The site on the YokE-like PH domain-containing protein from Hungatella posed a mixed chemical problem: a binder had to cover exposed hydrophobic side chains while accommodating the charged groups, mostly acidic, around them. The starting point was a helical minibinder of 63 residues. Nothing was measured experimentally; all structures and outcomes here were computed predictions.

Target sequence: MDEDLMFETGTKILEDRLKEADFDNIFVLFEQVCNSDDILTFTLKGYSESFQFVFDEYSYAIVFENGSCRTVKGTISLPDVTFRIHKAVALDIINGRVYSAVAHMNGDVDYIGYKDGAIRFISILENVLDEITDLARRYGA

Starting binder: NRRRRARRLVRKLGRLLMLEIAILKKQADESSGDDEETEKSFIRDVIIAVAIFAALLIYKLSQ

On the binder's first helix, L16 lay against target I39, L40 and N127, L19 sat among target T43, R120, S123 and I124, and I23 met target Y47. Binder K12 and R15 formed salt bridges at one end of this row, and K26 hydrogen-bonded to the target backbone at the other. On the second helix, I52 and F53 covered target F42, while K60 paired with target D38. This design was the initial running best.

The predicted affinity conferred by L16->M, L19->D and A22->G fell far below that of the running best. The variant could not be placed reliably on the target. Aspartate put a charge where L19 had been sheltered against target T43 and I124, a likely penalty, and glycine may also have loosened the helix.

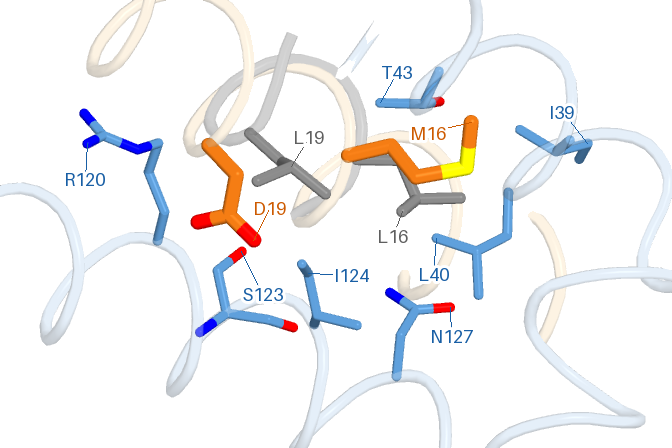
L16->M and L19->D laid onto the earlier pose near target I39, T43 and I124, with old side chains gray, new ones orange and target residues blue. Dashes in these pictures mark polar contacts in a single prediction; a bond that most other predictions lack is treated as absent in the text.

Variant R15->K, L19->S, A22->W gave a large loss in predicted affinity. No dependable complex emerged. Serine was probably too small and polar to replace leucine, while tryptophan may have crowded target R120, where alanine had fitted.

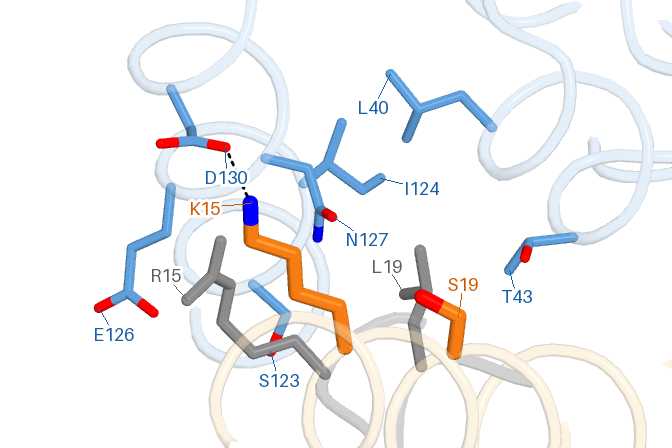
L19->S and R15->K beside target T43, I124 and D130.

Next, R15->I, E20->Y, A22->V and K60->V were examined, and modelled binding was greatly diminished. The binder's position became uncertain. Neither isoleucine nor valine could keep the salt bridges from R15 to target D130 and from K60 to target D38, suggesting that the acidic rim needed positive partners.

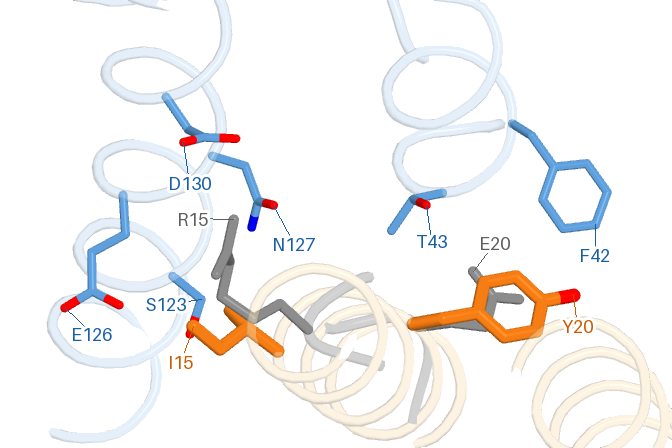
R15->I and E20->Y beside target F42, T43 and D130.

With L9->E, A22->F and K26->L, expected affinity trailed the running best by a wide margin. There was no trustworthy pose to inspect. Leucine lacked the amine that K26 offered the backbone of target S48, and phenylalanine added bulk beside target R120; either could have hurt. Binder L9 had only grazed target I39.

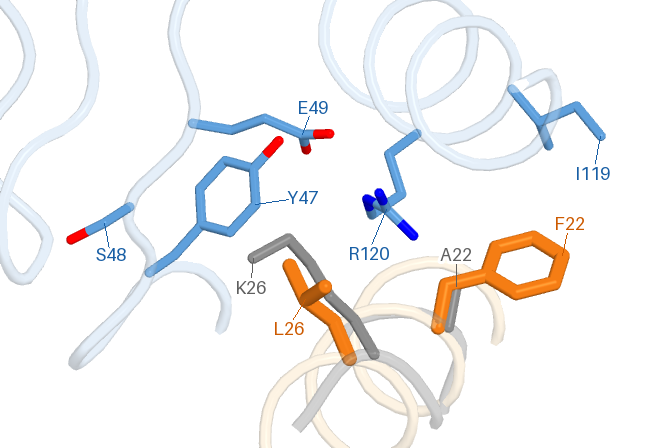
K26->L and A22->F near target S48, E49 and R120.

Variant K12->R, M18->G, E20->I, D29->R brought a steep drop in predicted affinity. Its placement was unresolved, and the old contacts explained little: binder M18 and D29 had no stable partners, E20 only brushed target T43, and arginine preserved the charge of K12. A mid-helix glycine may have destabilized the binder itself.

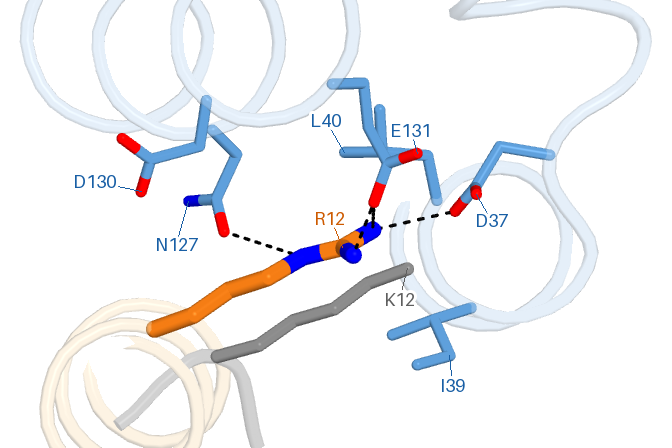
K12->R near target D37, I39 and E131.

When L16->E, L19->R, E20->I and F53->Y were examined, computed binding was much weaker. No convincing arrangement was found. Both leucines facing target I39, L40 and I124 had become charged, and burying charges against those side chains was presumably costly.

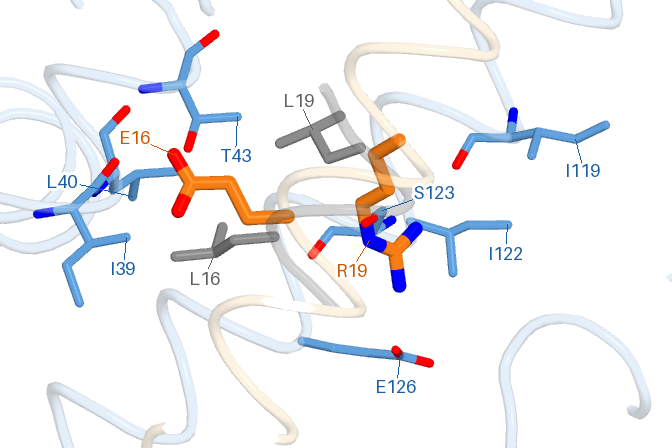
L19->R and L16->E laid onto the earlier pose near target I39, L40, T43 and S123.

The predicted affinity conferred by K12->R, A22->S, F53->L and S62->N exceeded that of the running best. R12 retained the salt bridges to target D37 and E131, and its packing shifted from target I39 to E131. S22 added a hydrogen bond to target R120 with little extra bulk, a plausible source of the gain. L53 still covered target F42, and position 62 stayed out of contact. Elsewhere, binder R15 gained target E126 and Q27 reached the backbone of target K45, although L13 left target I39 and K60 lost target D38. All four substitutions were carried forward, their separate effects unknown.

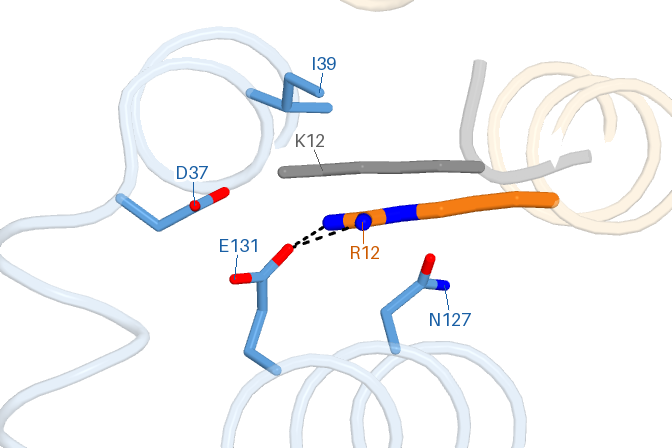
K12->R with target D37, N127 and E131.

Variant R12->N, L16->N, I23->Q, K26->I showed a large predicted affinity loss. It had no well-defined pose. Polar amides replaced the hydrocarbon covering target I39, L44 and Y47, and the charge paired with target D37 and E131 disappeared, so both packing and electrostatics probably suffered.

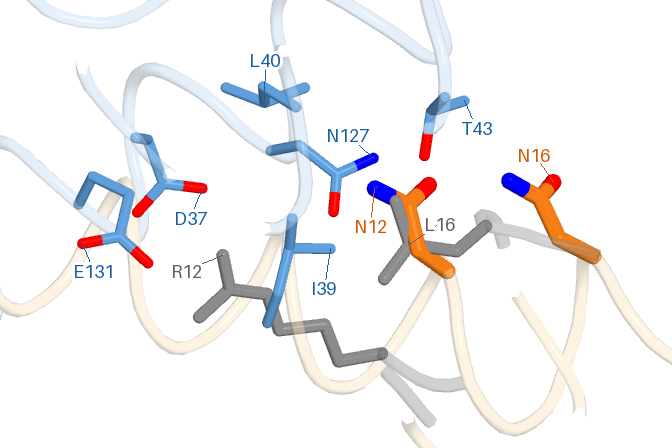
R12->N and L16->N laid onto the earlier pose near target D37, I39 and E131.

Substitutions R15->M, L16->Y, L19->Y and L56->F were examined together and sharply reduced modelled binding. The complex was too uncertain to read. Aromatic rings may have fitted poorly where leucines had met target I39, F42 and T43, and methionine gave up the salt bridges to target E126 and D130.

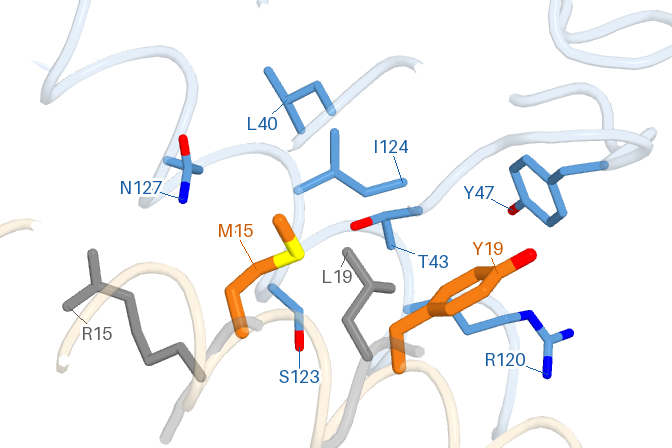
L19->Y and R15->M among target T43, R120, I124 and N127.

Expected affinity with R15->D, L19->W, S22->Y and K26->I lay far below the running best. No reliable binding mode appeared. Aspartate would have faced like charges at target E126 and D130, while the large rings probably crowded target R120, the hydrogen-bond partner of binder S22.

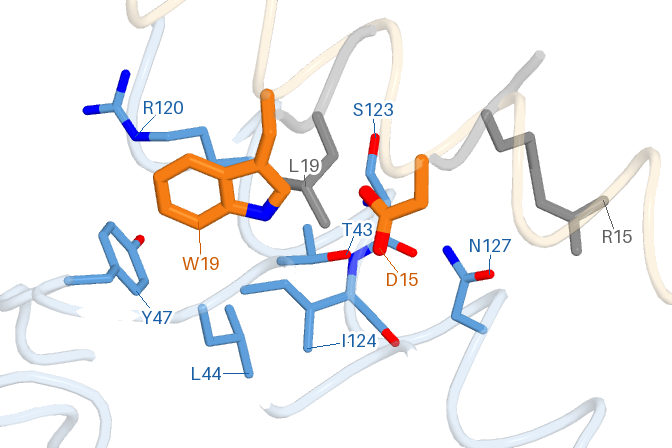
L19->W and R15->D laid onto the earlier pose near target T43, R120 and N127.

Variant R15->N, L19->Y, L56->I, L57->W produced a heavy loss of computed affinity. New contacts could not be assigned. Possible causes included the lost charge at binder position 15, an oversized ring at 19, and altered second-helix packing against target I39 and F42.

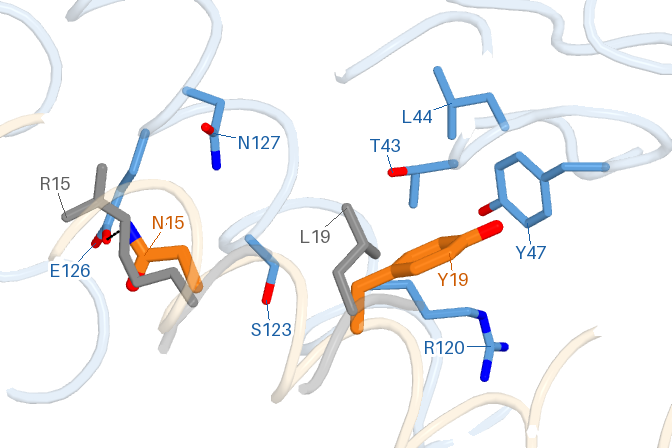
L19->Y and R15->N near target T43, Y47, R120 and E126.

Next came L16->M, E20->R, L56->N and K60->F, which greatly diminished predicted binding. M16 extended its packing to target L40 and T43, and R20 hydrogen-bonded to the backbone of target T43 and K45. However, N56 no longer covered target I39 and F42, F60 lost the salt bridges to target D37 and E131, and binder L53 left target F42. Disengagement of the second helix apparently outweighed the new contacts on the first.

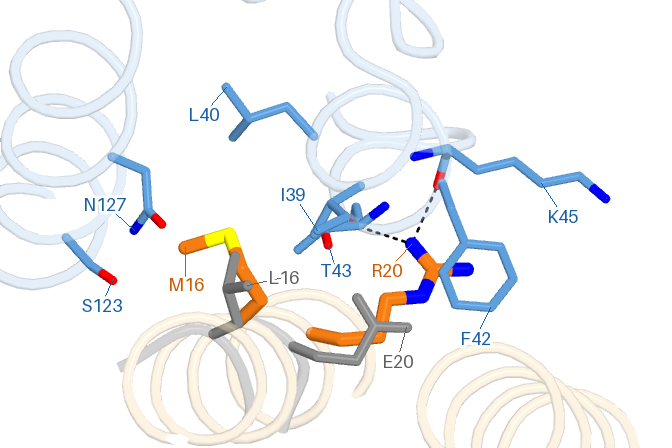
L16->M and E20->R with target I39, L40, T43 and K45.

The modelled affinity conferred by I23->V, K26->E, Q27->R and A49->D fell well short of the running best, a large setback. The binder found no settled position. Aspartate placed a charge where A49 had touched target F42, glutamate may have repelled target E49, and valine offered less reach toward target T43 and L44.

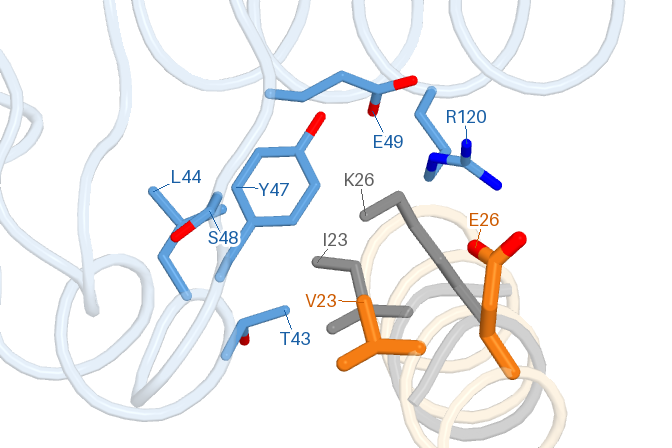
I23->V and K26->E near target L44, Y47, S48 and E49.

Variant R15->K, Q27->R, I52->V, L61->A gave a gain in predicted affinity. K15 kept the salt bridge to target E126 but not D130, and R27 kept the backbone hydrogen bond to target K45 but not G46. V52 still touched target F42, which binder L56 now left, and position 61 remained without a partner. These contacts did not explain the improvement. The variant became the running best.

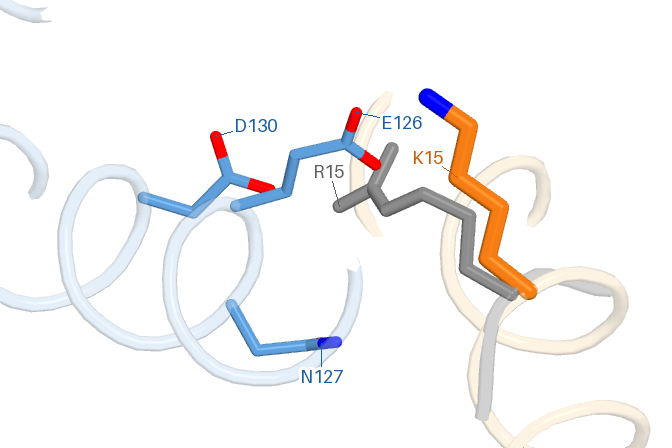
R15->K beside target E126, N127 and D130.

When R12->F, L16->M, R27->T and A49->L were examined, expected binding dropped steeply. No credible pose remained. Phenylalanine could not reproduce arginine's hydrogen bond to target N127 or its salt bridge to target E131. Threonine was probably too short to reach target K45, and leucine may have crowded target F42.

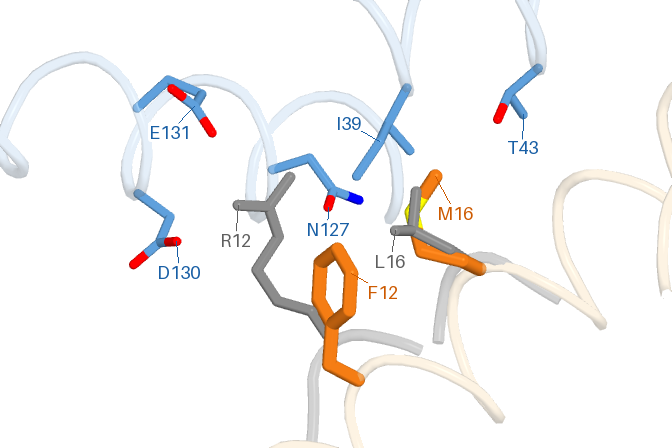
R12->F and L16->M near target I39, N127 and E131.

The predicted affinity conferred by R5->K, E20->K and K60->R surpassed that of the running best. Whereas E20 had simply rested on target T43, K20 lay against target F42 and T43 and hydrogen-bonded to their backbone. R60 kept the salt bridges to target D37 and E131, added target D38 and touched target I39, consistent with its broad guanidinium group suiting clustered carboxylates. K5 gave up a salt bridge to target D134 but also escaped the like charge of target R138. Binder R8 likewise no longer sat near target R137, and L16 lost contact with target N127. The three substitutions were kept as a set.

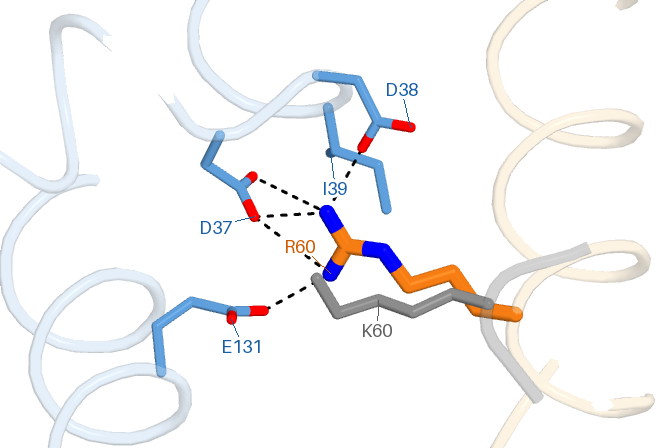
K60->R with target D37, D38, I39 and E131.

Variant K15->R, K20->F, S22->Y, K26->D led to a large loss in computed affinity. Its docking was indeterminate. K15 had by now made only marginal contact, so the other changes seemed likelier causes: the F20 and D26 side chains could not donate hydrogen bonds to the target backbone, and tyrosine added bulk at target R120.

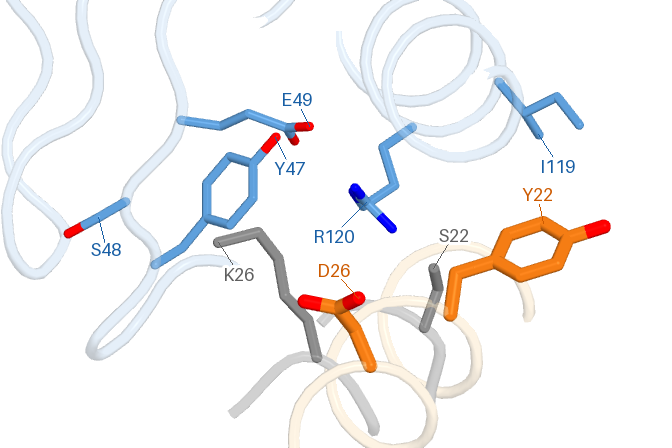
K26->D and S22->Y near target S48, E49 and R120.

Substitutions L19->M, I23->V and L53->F were examined, and modelled binding was strongly diminished. M19 touched the same target residues as leucine, and F53 added target I39 to its contact with target F42. The shorter V23 retained target Y47 but lost T43 and L44. Binder K20 also lost its hydrogen bond to target T43, and L56 left target D38 and I39, although L16 regained target N127. A poorer fit around target T43 was a plausible cause, but no substitution was tested alone.

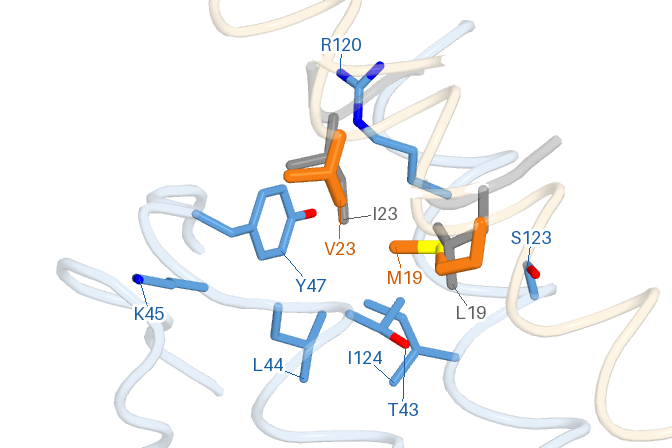
L19->M and I23->V among target T43, L44, Y47 and I124.

The best design overall was the one completed by R5->K, E20->K and K60->R. It had a confidently modelled interface and far better predicted binding than the start.

Final binder: NRRRKARRLVRRLGKLLMLKISILKKRADESSGDDEETEKSFIRDVIIAVAVLAALLIYRANQ

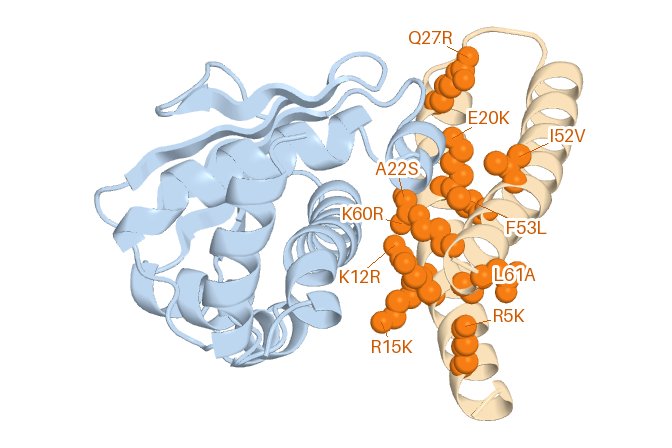
The whole final complex, with the target pale blue, the binder pale orange and side chains that differ from the start as orange spheres.

The predictions favored an aliphatic core on the binder's first helix: leucine at 16 against target I39, leucine at 19 between target T43 and I124, and isoleucine at 23 reaching target T43, L44 and Y47. Every variant that altered this row fared far worse, though always with other substitutions present. On the second helix, they favored nonpolar A49, V52 and L53 around target F42, with L56 and L57 over target I39.

Around that core, the predictions favored arginines at binder positions 12 and 60 for the target's acidic cluster of D37, D38 and E131, lysines at 20 and 26 to donate hydrogen bonds to the target backbone, and a small serine at 22 beside target R120. They argued against charged, polar or aromatic replacements in the first-helix core, bulk at 22, removal of the positive charges at 12, 15, 26 and 60, and adding contacts on one helix at the expense of the other.